The target is a MerR family transcriptional regulator from Salinisphaera.

Target sequence: MQDTRYTLTCEIVEHGETLTLAQLCRSCGVHAEWITLLVEHGVLEPVSPNERQWRFAAAHLPRVHTARRLAQDLELNASGIALALELMDEIRTLRGRLAAQEARDEQR

Starting binder: SVVPMKIEKDKNGKVRFIESDLENATKEELVEAVKEQAKIALKHVSPGGPAIFELNGEAIVIITLNEDGSVEIDYINKDFEVQ

The predicted pose of the binder on its target:
Amino acid sequence: MQDTRYTLTCEIVEHGETLTLAQLCRSCGVHAEWITLLVEHGVLEPVSPNERQWRFAAAHLPRVHTARRLAQDLELNASGIALALELMDEIRTLRGRLAAQEARDEQR
Amino acid sequence: SVVPMKIEKDKNGKVRFIESDLENATKEELVEAVKEQAKIALKHVSPGGPAIFELNGEAIVIITLNEDGSVEIDYINKDFEVQ
């Protein structure tokens, strides 16, 4: 009879904390070559671009996962992912401005 | 199988790390362990600072608290998806 052991961990990452490239890859289930490609295409920007080892903000985790889903679900290359994320960012900005304008209008 | 839970906190008492060792766990027992850790983690996440769940070092779930207070759950391993 073989015994199996599982180690389940949860790490709670502060918004202002940084991750190394290795930590980011492990956390998102992606390879370092793919993260490097995202950085080269401007999808992701390290918080320490002048250092030998890149560091990434914890806030980058959802963006990396969104990029992974886009690559898998839509078969987008890195340029396509960059464009999609830029458009999503602009949509979010426009929606925020619209919501703020609607709130001001309702105060009348 | 008893699920001993190790909890590490920062200097302010905020939970930063949770670990459970499970022996011979079924898939259902692993899912329940994730749920138990998530209950604790959700009390301590801040907007933009995710909780990352790993099983034997491989990421399985990411929970993110959005600025508007909503929770997003990203099931990297679909076997751990809960209803």

All structures and binding effects here are computed estimates that only experiments could confirm.

Problem: Binder loop residue K14 forms a salt bridge with target E14, and strand residue F17 packs against target T9 and E11. What do K14H and F17I do together?

Solution: The variant comes out behind in the prediction, so the starting design remains the template, the best design so far. No reliable pose emerges. Losing the positive charge or the aromatic surface could be responsible.

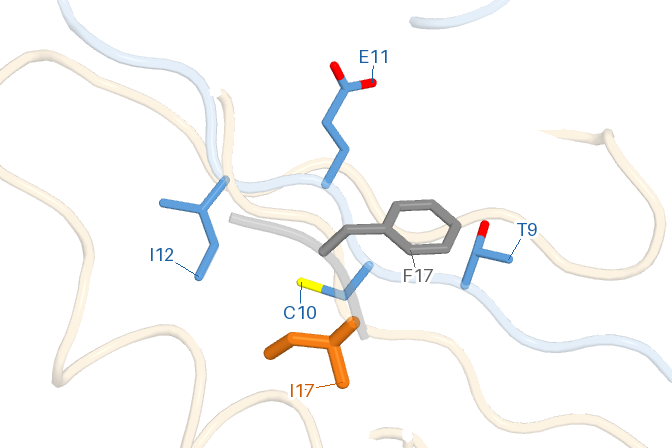
F17I near target T9 and E11, overlaid on the earlier pose, with the old side chain gray, the new one orange and target residues blue. Dashes in these pictures mark polar contacts in a single prediction; the description keeps to bonds found in a majority of the models.

Problem: Binder strand residue D21 hydrogen-bonds to target T7. How does the longer acid of D21E fare?

Solution: The prediction is essentially unchanged, and the template stays. E21 only grazes target R5, Y6 and T7, while contacts elsewhere come and go, so the T7 bond appears dispensable.

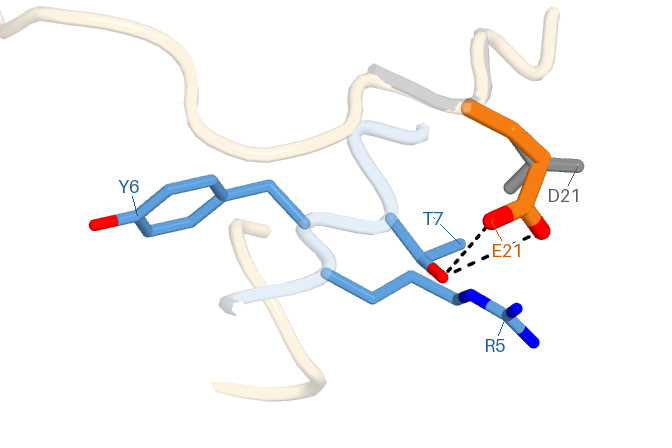
D21E beside target R5, Y6 and T7, with the old binder overlaid on the new pose.

Problem: Binder S20 pairs its backbone with target L8. On another strand, P50 pairs with target V13 and rests against L61. What follows from S20I with P50A?

Solution: The variant comes out level and is not kept. Both backbone pairings survive, though the small A50 no longer reaches target L61. The mutations may each matter little, or may offset each other.

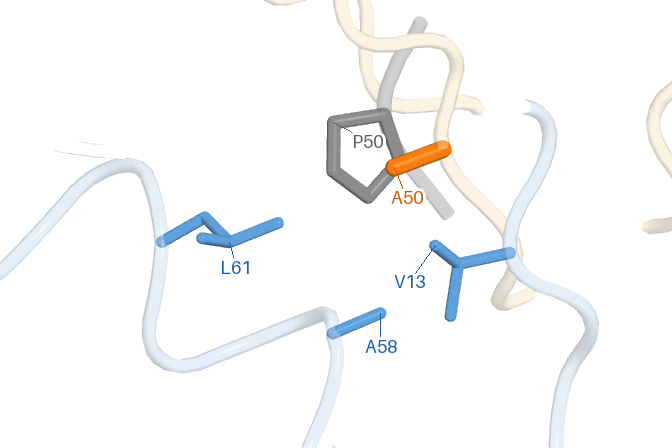
P50A near target V13, A58 and L61.

Problem: What if binder P50, with its contacts to target V13 and L61, instead undergoes P50V alone?

Solution: The modelled interface improves, and this variant becomes the template. V50 keeps both contacts and also packs against target A58. Valine suits a strand, and its branched, nonpolar side chain probably fills this patch better.

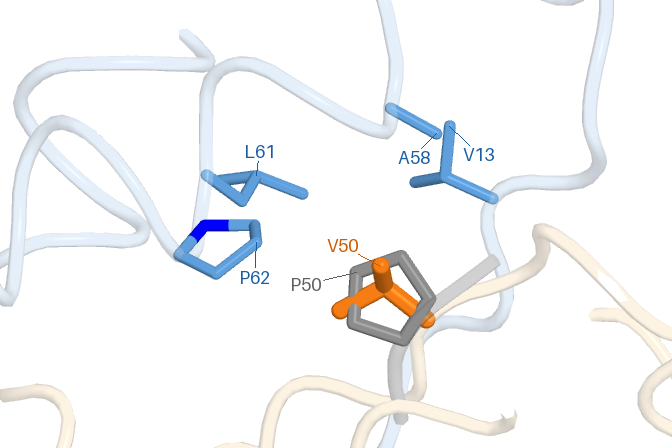
P50V among target V13, A58, L61 and P62.

Problem: Binder strand residue A59 now only brushes target S27. What happens when A59G removes its methyl group?

Solution: The variant falls far behind in the prediction, with no dependable pose, and is dropped. Glycine may loosen the strand in this template, but such a faint contact does not explain the loss.

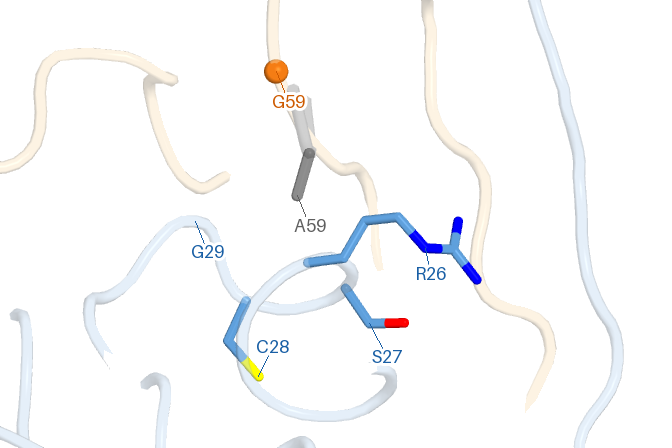
A59G near target R26 and S27, overlaid on the earlier pose.

Problem: Binder loop residue A25 packs against target Y6, and A59 lies just beside target S27. How does A25P combined with A59G fare?

Solution: This pair comes out ahead in the prediction, and both mutations enter the template. P25 still packs against target Y6, G59 forms a backbone hydrogen bond with target R26, and binder E54 gains a bond to target S27. Proline may steady its loop while glycine allows a closer approach. The effect of A59G evidently depends on context, and A25P is untested alone.

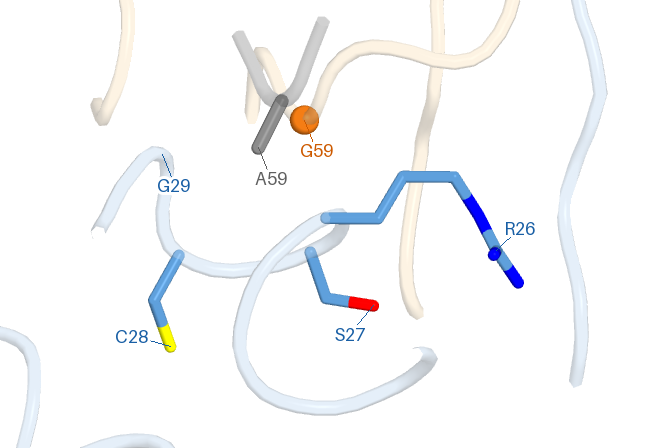
A59G beside target R26, S27, C28 and G29.

Problem: On that same binder strand, E58 lightly touches target R26 and I62 packs against target L61. What is the effect of E58W with I62S?

Solution: The modelled interface deteriorates sharply, and the template stands. W58 finds no stable partner, while S62 trades target L61 for packing and a hydrogen bond with H65. The polar contact may poorly replace nonpolar packing, though tryptophan could share the blame.

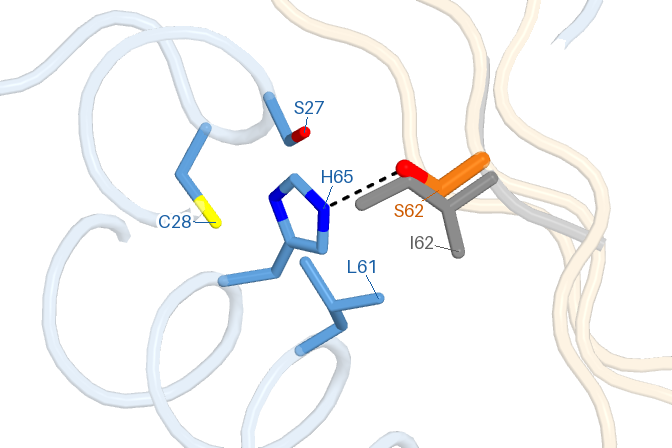
I62S near target L61 and H65.

Problem: Binder loop residue N24 hydrogen-bonds to target D3 and the backbone of T4, while strand residue D74 lies against target H65. What do N24D and D74S bring?

Solution: They come out behind in the prediction and are discarded. D24 keeps backbone pairing with target T4 but loses the other hydrogen bonds, and S74 shifts to target P62. Aspartate lacks asparagine's amide donor and may repel target D3, although its effect is not isolated.

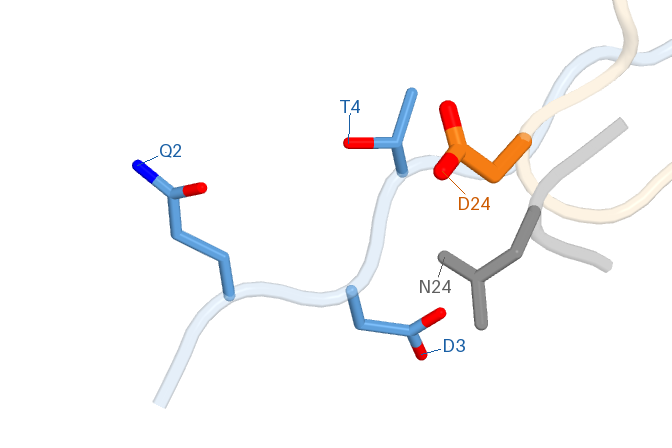
N24D near target Q2, D3 and T4.

Problem: Binder loop residue S46 has a hydrogen bond to target E14 involving the backbone, and G49 skims target V13, E14 and H15. How do S46K and G49Q fare?

Solution: The variant lands far behind in the prediction and is set aside. Q49 packs along target I12 to E14 and hydrogen-bonds to E14, but K46 has no steady contact, and binder K14 loses its salt bridge. Longer side chains may crowd this corner.

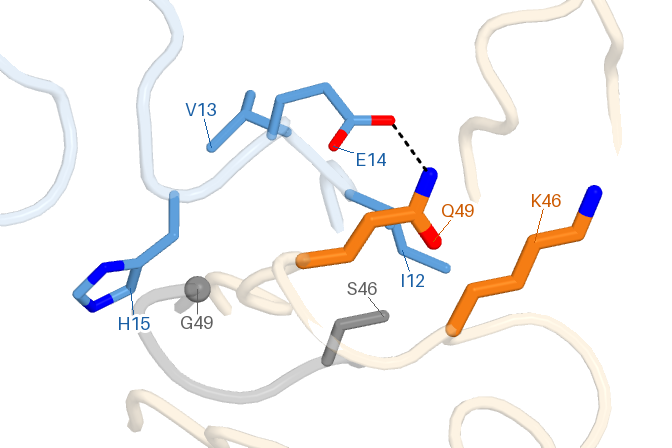
G49Q and S46K near target I12, V13, E14 and H15.

Problem: Binder V50 packs against target V13, A58 and L61, and I52 against target S27 and L61. What comes of enlarging both with V50I and I52F?

Solution: The modelled interface deteriorates greatly, so neither is kept. Backbone pairing persists at both positions, but I50 loses its packing against target V13 and F52 leaves L61. Binder G59 also loses its bond to target R26, suggesting that the combined bulk pushes the surfaces apart.

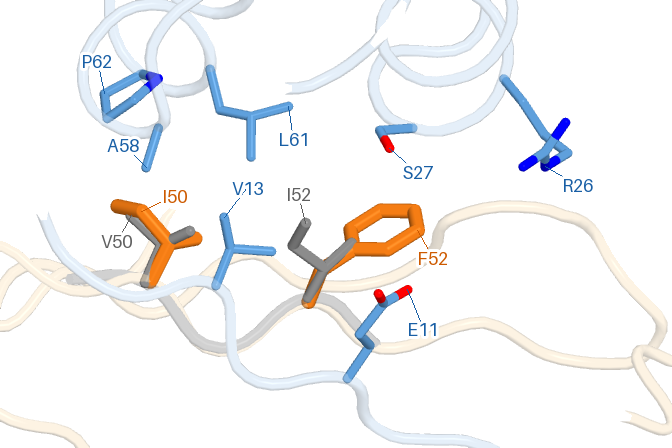
I52F and V50I near target V13, S27, A58 and L61.

Problem: Binder helix residue Q37 packs against target L8 and C10 and hydrogen-bonds to their backbone, while G59 bonds to target R26. What results from Q37K with G59A?

Solution: The prediction puts this variant far behind the template, which stays. K37 retains only packing against target L8, and A59 loses the R26 bond. Lysine cannot both donate and accept hydrogen bonds as glutamine does, and alanine may obstruct a close approach; either could contribute.

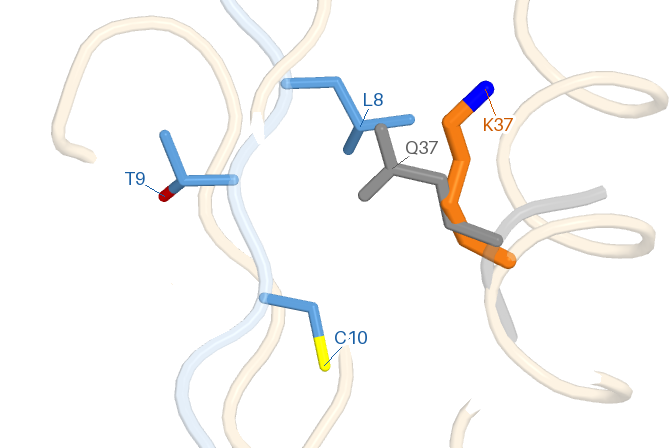
Q37K beside target L8, T9 and C10.

Problem: Binder S20 pairs with the backbone of target L8, and D21 now forms a salt bridge with target R5 as well as bonding to T7. What do S20A and D21E do?

Solution: The modelled interface improves, and both join the template. A20 keeps the backbone pairing, and E21 keeps the salt bridge but loses the T7 bond. The contacts do not explain the gain. D21E alone was neutral in an earlier template, which does not settle the credit here.

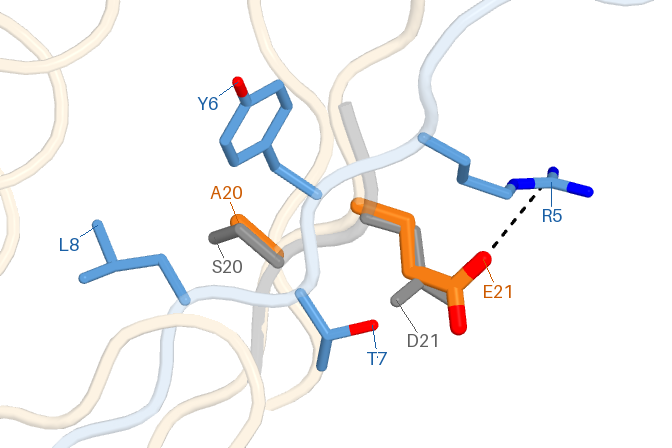
D21E and S20A along target R5, Y6, T7 and L8.

Problem: Binder Q37 still bonds to the backbone of target L8 and C10, and strand residue A51 sits loosely by target C10, E11 and I12. How does Q37M with A51L fare?

Solution: It comes out far behind in the prediction and is not adopted. M37 packs along target L8 to C10 without the hydrogen bonds, and L51 touches target C10 and I12. Added nonpolar contact apparently fails to compensate, though this pair cannot separate the causes.

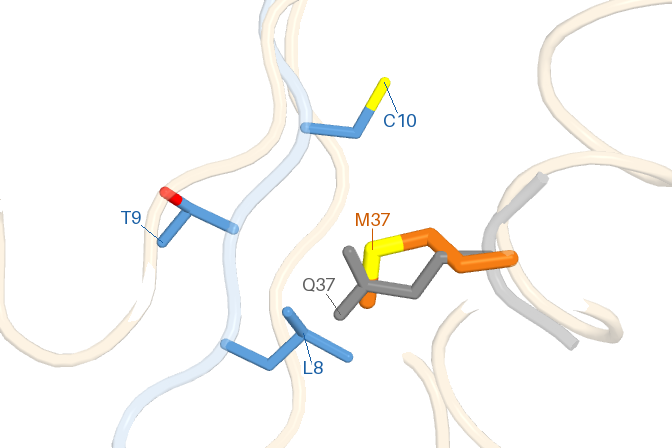
Q37M beside target L8, T9 and C10.

Problem: Binder F17 lies against target T9 and E11, and A51 has only a slight contact with target C10 to I12. What about F17Y with A51L?

Solution: The modelled interface holds about steady, and the template is retained. Y17 keeps target T9 but loses E11, while L51 packs against target I12. Both side chains seem to be accommodated without net benefit.

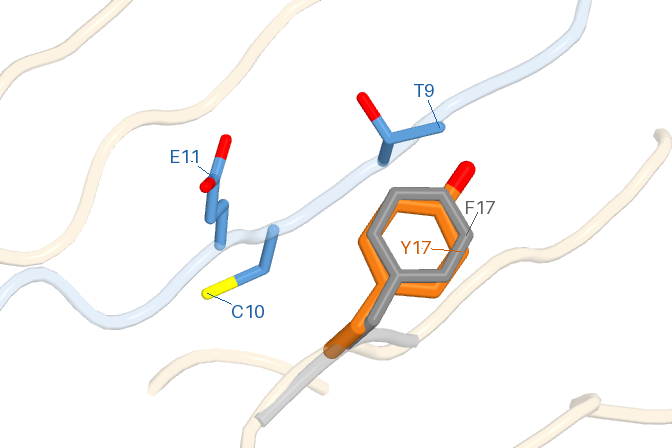
F17Y near target T9, C10 and E11.

Problem: What does Q37M do alone, replacing the binder amide that bonds to the backbone of target L8 and C10?

Solution: The modelled interface deteriorates severely, and Q37 stays. Methionine again packs along target L8 to C10 but probably leaves backbone polar groups unsatisfied. This mutation is enough to account for the loss seen with Q37M and A51L together.

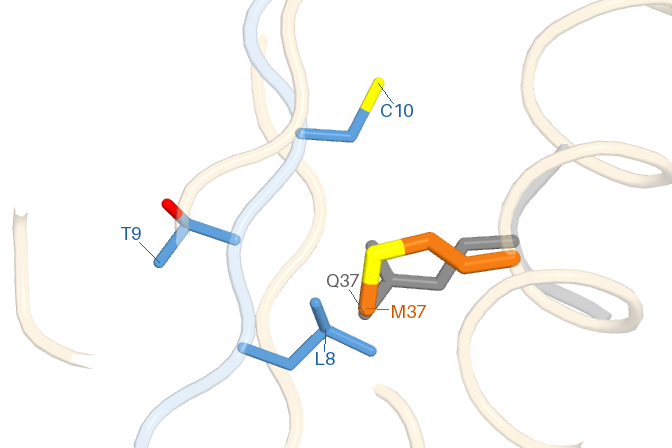
Q37M alone, near target L8, T9 and C10.

Problem: And what does A51L do alone, where the binder's alanine scarcely reaches target C10, E11 and I12?

Solution: The variant comes out level in the prediction and is not carried forward. L51 packs against target I12, but binder I18 loses target C10 and V50 loses its packing against target V13. Leucine seems to redistribute contact without improving it.

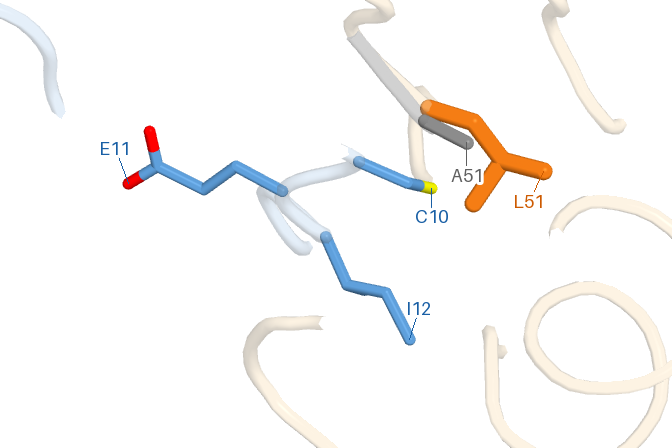
A51L near target C10, E11 and I12.

The best design carries S20A, D21E, A25P, P50V and A59G. It comes out far ahead of the start in the prediction, with a confidently modelled interface.

Final binder: SVVPMKIEKDKNGKVRFIEAELENPTKEELVEAVKEQAKIALKHVSPGGVAIFELNGEGIVIITLNEDGSVEIDYINKDFEVQ

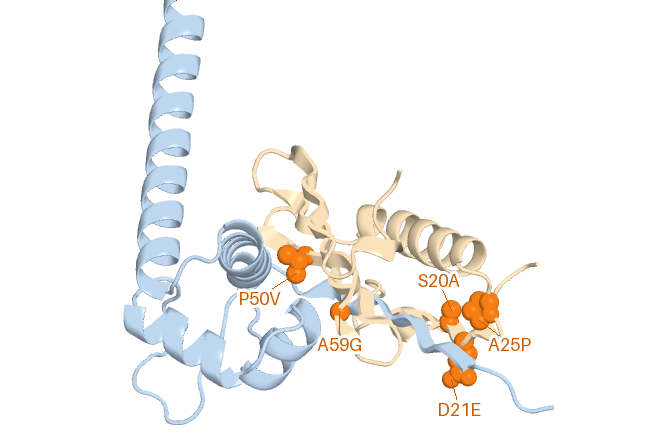
The final complex, with the target pale blue, the binder pale orange and side chains that differ from the start as orange spheres.

The predictions favor a binder that grips the target's extended segment from T4 to V13 between two strands, with backbone pairing from binder positions 16 to 24 and 50 to 56. Glutamine at binder position 37 is the clearest side-chain preference, probably because its amide satisfies the backbone of target L8 and C10.

Around that pairing, the favored design uses nonpolar side chains of moderate size: V50, I52 and I62 against target L61, and P25, L30, V34 and L55 against target Y6 and L8. Charges are complementary, with binder E21 and E23 facing target R5, and binder K14 and R16 facing target E14 and E17. Glycine at binder position 59 is favored in the company of P25, and A20 together with E21, while position 51 accepts alanine or leucine.

The predictions argue against methionine at binder position 37 and against A59G without P25. They also disfavor, as pairs, extra bulk at 50 and 52, long side chains at 46 and 49, Q37K with G59A, E58W with I62S, N24D with D74S, and K14H with F17I.